Biochemist: Which surface of the target does this minibinder cover? The target is the Fusobacterium cell division protein SepF: MKEVFSNEDDGGINNCQTVFVDPKGFADAERIADYIVKDKMITINLEFLDTKVAQRLMDFLAGAMRVKESSFVAISKKVYTIVPKSMKVHYEGKKNQKKTILEFEREE

The 70-residue binder starts as: MSEEVKRLIEQSPFVVAHYKSLLKRGKPVEDVIGMAKYHYSSLGKDKGASKEVANAAAEYIVRRLAEEVN

Predicted complex (target, then binder):
Amino acid sequence: MKEVFSNEDDGGINNCQTVFVDPKGFADAERIADYIVKDKMITINLEFLDTKVAQRLMDFLAGAMRVKESSFVAISKKVYTIVPKSMKVHYEGKKNQKKTILEFEREE
Amino acid sequence: MSEEVKRLIEQSPFVVAHYKSLLKRGKPVEDVIGMAKYHYSSLGKDKGASKEVANAAAEYIVRRLAEEVN
């Protein structure tokens, strides 16, 4: 049946390596950023947020991602995965272009 | 205190660039300071810095970046 490789449902968040979140407003921002700080892999579903709130949330989280040097993977328009630096990422498919690194880039 | 602030800022070069980008997009300085206080508080806990030092770092770096963007 399903592998029991997932252990994210027991012993609280400290035992989980991955977290799925459906934020309902900007009030969720610090809780989600705390997962980033704790080096969790997070998949964020933004569908319940209007565009302005989602942008504000992602701007906030992007700062945390830069502090931890996390990677940022777009799954769809409203679903994103944040991957801790310690975890290797491979994105399969013909579009295996690097959208997956949310690292600072200098603009010219 | 100033030395601790400088050291904390030096440990987060990628987030500094992020704040500069937000300021260039016109995000209000006070909003950027608010988020920076959270980011530096999180970094400071890992580095043994007080919340006061983290808040000072956030204020200092964001206001300096705002002057540079102008």

Structural biologist: It covers a helical face. Binder helix 2 lies along target D59, G63, R66 and V67, while helix 3 crosses target F60 and reaches from E30 to V37. Every structure and effect here comes from computer prediction, not measurement.

Biochemist: Is binding diminished in the binder's R25K variant?

Structural biologist: Yes, predicted binding is greatly diminished. R25, in helix 2, forms a salt bridge with target D59, and with lysine the binder has no reliable placement. The charge is unchanged, so arginine's reach or forked tip may matter.

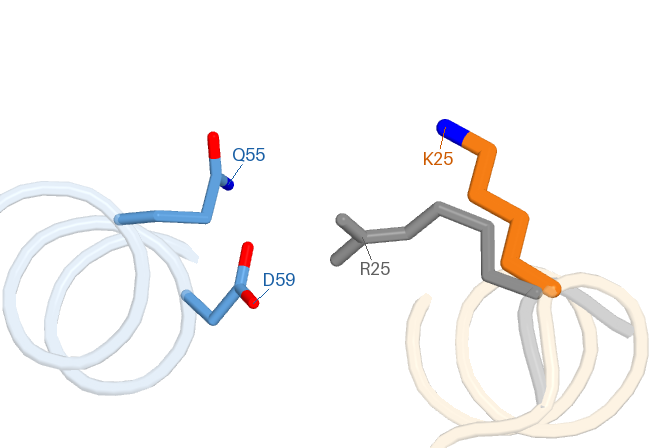
R25K laid onto the earlier pose, with the old side chain gray, the new one orange, and target Q55 and D59 blue. Here and below, any dashes link polar atoms that lie close in one sampled model; the description keeps to bonds found in a majority of the models.

Biochemist: If L22K were made, would binding suffer?

Structural biologist: Yes, it is predicted to suffer badly. L22, also in helix 2, rests against target D59, and lysine leaves the docking uncertain. Despite the nearby acid, nonpolar packing seems more useful here than charge.

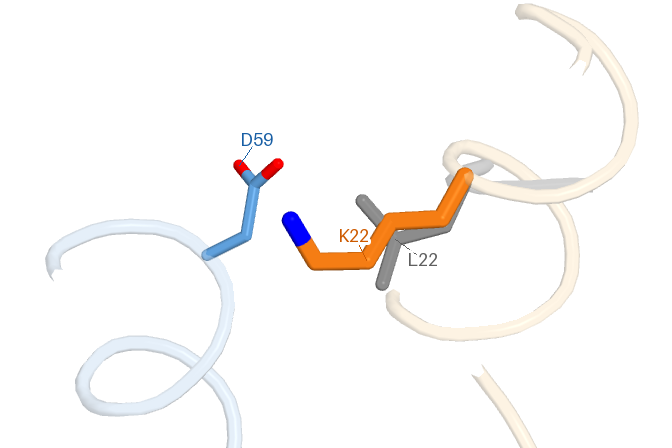
L22K laid onto the earlier pose, beside target D59.

Biochemist: Would Y38A strengthen the grip?

Structural biologist: No, the modelled grip weakens sharply. From helix 3, Y38 touches target E30, A33 and F60 and hydrogen-bonds to D34. Alanine probably cannot span that patch, and no convincing complex emerges.

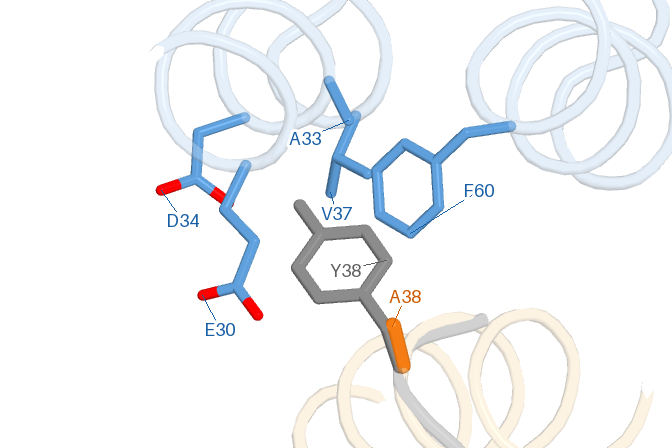
Y38A laid onto the earlier pose, with target E30, A33, D34, V37 and F60.

Biochemist: Is binding diminished with L43F?

Structural biologist: Yes, severely, in the prediction. L43 in helix 3 meets target V67, but the phenylalanine variant cannot be placed with confidence. The ring is hydrophobic too, so its shape may be the problem.

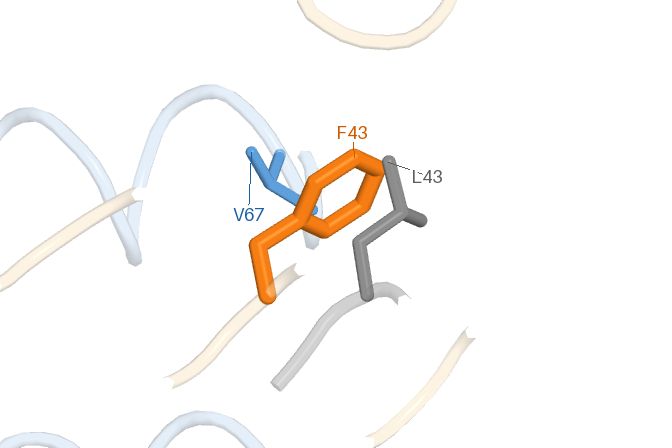
L43F beside target V67.

Biochemist: Would binding suffer with R25Y?

Structural biologist: Yes, computed binding falls steeply, and the pose is unresolved. Tyrosine lacks the charge for a salt bridge to target D59.

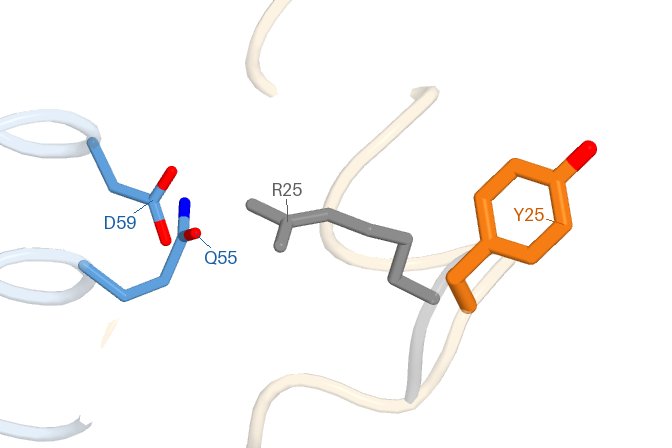
R25Y laid onto the earlier pose, near target Q55 and D59.

Biochemist: Would L43K tighten the hold?

Structural biologist: No, the expected hold is far weaker, with no dependable pose. A charged tip presumably makes a poor substitute for leucine against nonpolar target V67.

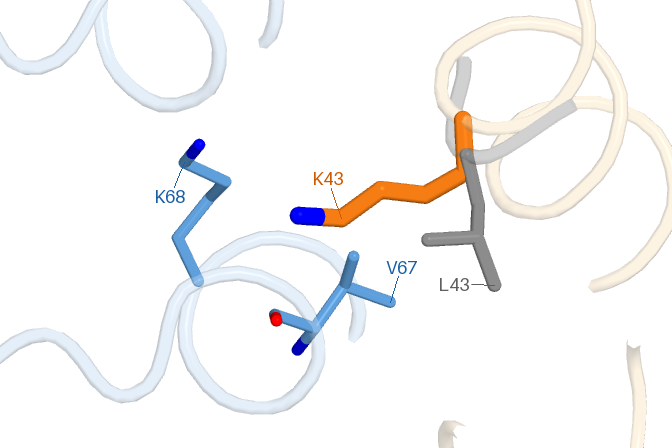
L43K laid onto the earlier pose, near target V67 and K68.

Biochemist: Is binding diminished in the K27Y variant?

Structural biologist: No, predicted binding is greatly enhanced. K27, in a binder loop, only grazes target D59, whereas tyrosine lies against it and donates a hydrogen bond. Binder D31 also gains a salt bridge with target R56, so the ring may help seat this whole edge. This variant replaces the start as the reference, the design we build on and compare against.

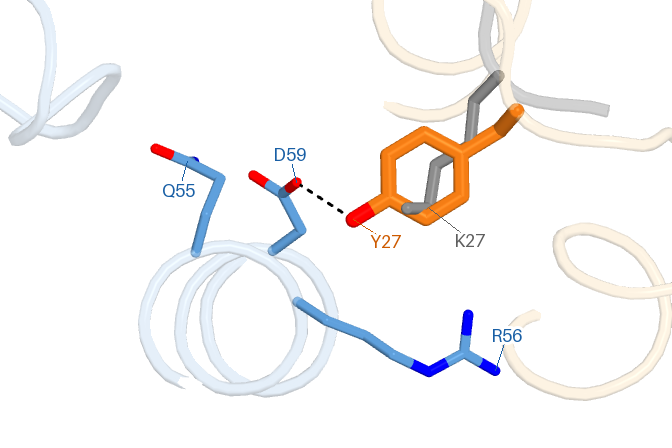
K27Y with target Q55, R56 and D59.

Biochemist: If D46A were made, would binding suffer?

Structural biologist: No, it is predicted to hold steady. D46 in helix 3 just brushes target K68, and alanine makes no lasting contact, so little seems to be at stake. The reference keeps D46.

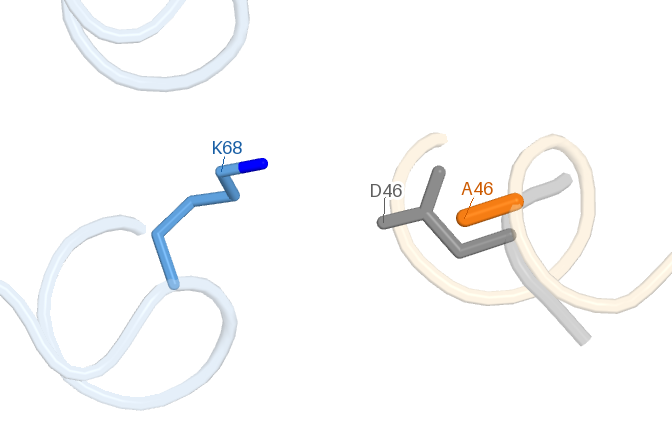
D46A near target K68.

Biochemist: Would M35I strengthen the grip?

Structural biologist: No, the modelled grip is much weaker. M35 in helix 3 leans on target F60, and isoleucine leaves the binder's position in doubt. Flexible methionine may fit around the ring as a shorter, branched chain cannot.

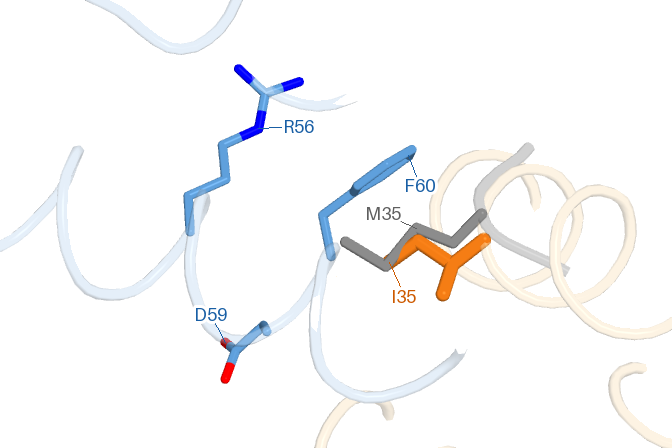
M35I with target R56, D59 and F60.

Biochemist: Is binding diminished with F14K?

Structural biologist: No, the prediction has it enhanced. F14 in helix 2 sits against target R66 and makes a backbone hydrogen bond to it, while lysine keeps only the packing. The contacts do not explain the gain. F14K joins K27Y in the reference.

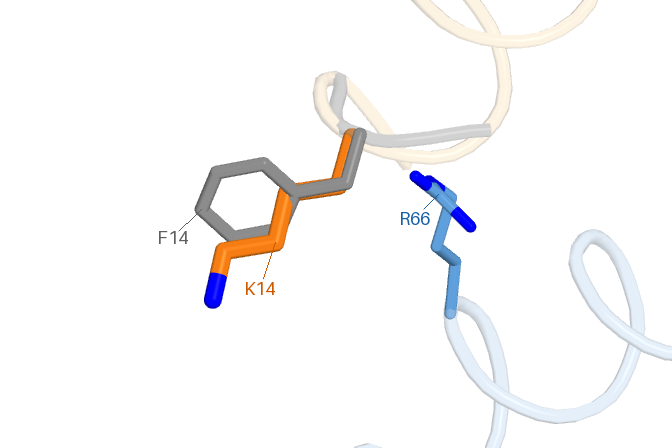
F14K beside target R66.

Biochemist: Would binding suffer with L43Y?

Structural biologist: Yes, computed binding suffers. Tyrosine still touches target V67, but a bulky ring with a polar tip probably matches it less well than leucine does.

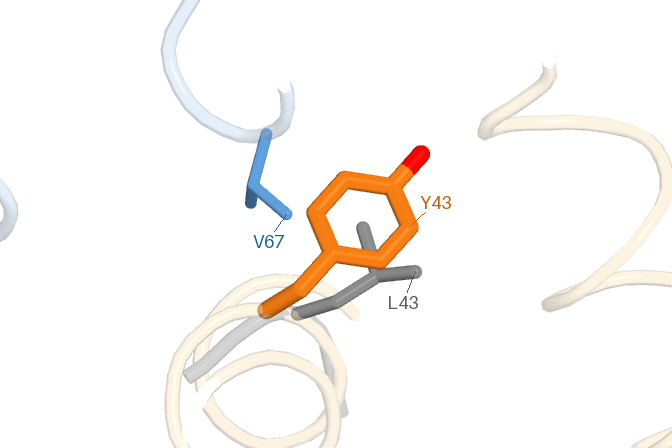
L43Y beside target V67.

Biochemist: Would Y38K strengthen the hold?

Structural biologist: No, predicted binding stays roughly where it was. Lysine gives up tyrosine's contacts with target A33, D34 and V37, but still lies along E30 and F60 and adds a salt bridge to E30. That may offset the losses. The reference retains Y38.

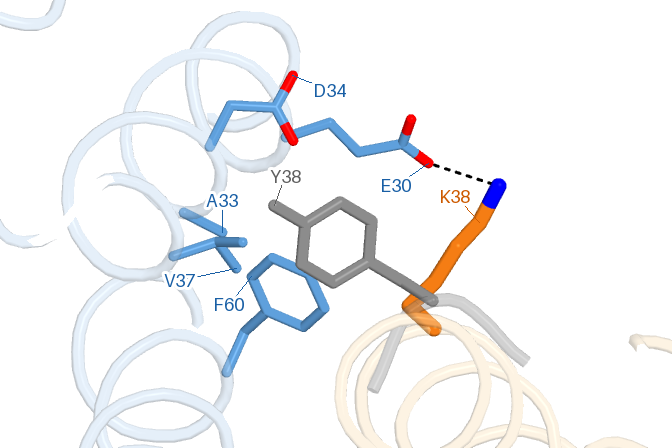
Y38K with target E30, A33, D34, V37 and F60.

Biochemist: Is binding diminished when M35I is made in the current reference?

Structural biologist: Yes, the predicted loss is again large. Methionine's contact with target F60 gives way to an uncertain pose, just as it does without F14K.

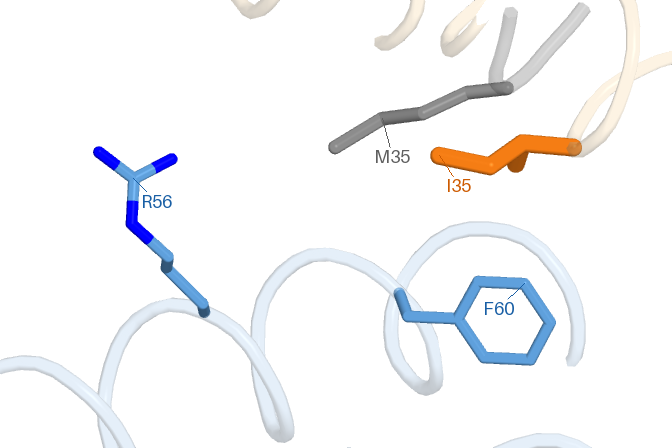
M35I with target R56 and F60.

Biochemist: If L43V were made, would binding suffer?

Structural biologist: Yes, it is expected to suffer. Valine keeps the contact with target V67, though perhaps less snugly. Since smaller, aromatic and charged replacements all lose ground, this spot appears to favor leucine's particular shape and nonpolar surface.

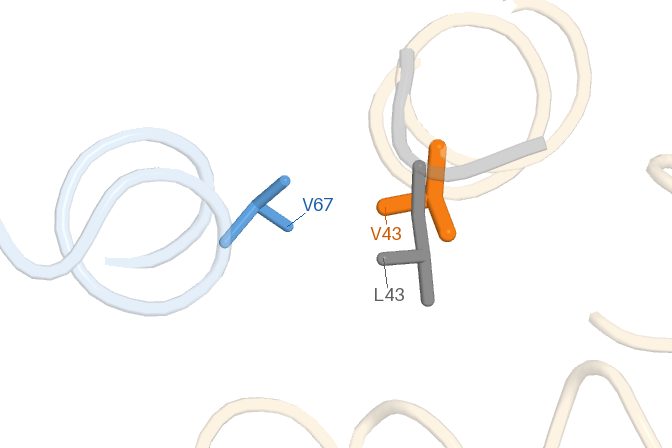
L43V beside target V67.

Biochemist: Would H39Y strengthen the grip?

Structural biologist: No, it greatly weakens the modelled grip. H39 in helix 3 nestles against target F60, G63 and A64, hydrogen-bonding to the backbones of F60 and A64. Tyrosine touches target V67 instead. Binder Y27 picks up target R56, but binder K14, V15 and L43 lose their respective contacts with R66, G63 and V67. The larger ring may be wedging the helices apart.

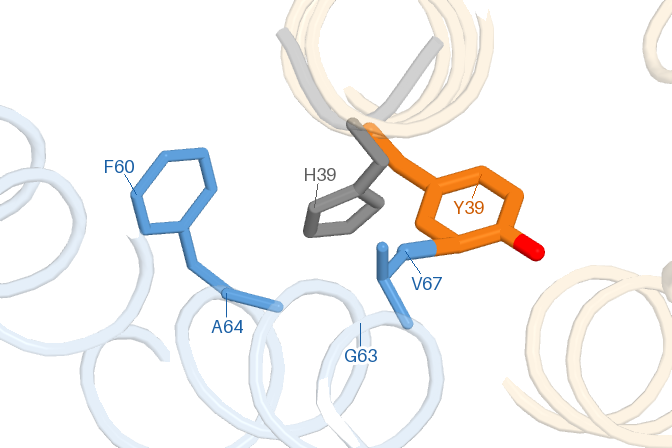
H39Y with target F60, G63, A64 and V67.

Biochemist: Is binding diminished in the V15L variant?

Structural biologist: No, predicted binding is enhanced. At this helix 2 position, both side chains touch target G63 and V67. The longer leucine may better fill the space over glycine, which has no side chain, although binder H18 loses its contact with target A62. V15L enters the reference.

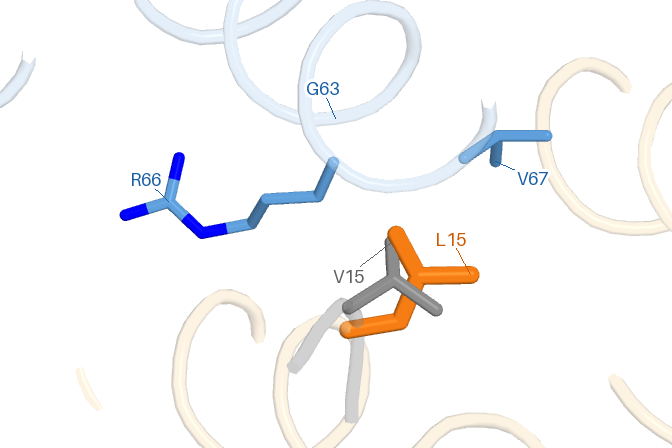
V15L with target G63, R66 and V67.

Biochemist: Which design comes out best overall?

Structural biologist: F14K/V15L/K27Y, which is predicted to bind far better than the start. Its sequence is: MSEEVKRLIEQSPKLVAHYKSLLKRGYPVEDVIGMAKYHYSSLGKDKGASKEVANAAAEYIVRRLAEEVN

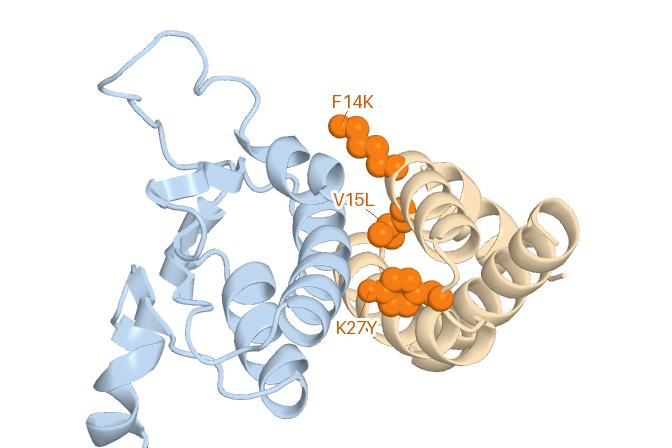
The whole final complex, with the target pale blue, the binder pale orange and the F14K/V15L/K27Y side chains as orange spheres.

Biochemist: So what does this target want from a binder?

Structural biologist: The predictions favor surrounding target D59 with the binder's arginine at 25, leucine at 22 and a hydrogen-bonding tyrosine at 27. Binder H18 contacts D59 too, though no variant tests it. Across target F60 to V67, they favor closely fitted binder side chains: methionine at 35, histidine at 39 to reach the target backbone, and leucines at 15 and 43. Position 38 seems to need a long side chain with a polar end, either tyrosine or lysine, and 14 does better with lysine than phenylalanine.

They argue against lysine or tyrosine at 25, lysine at 22, isoleucine at 35, alanine at 38 and tyrosine at 39, and against trading L43 for something aromatic, charged or shorter.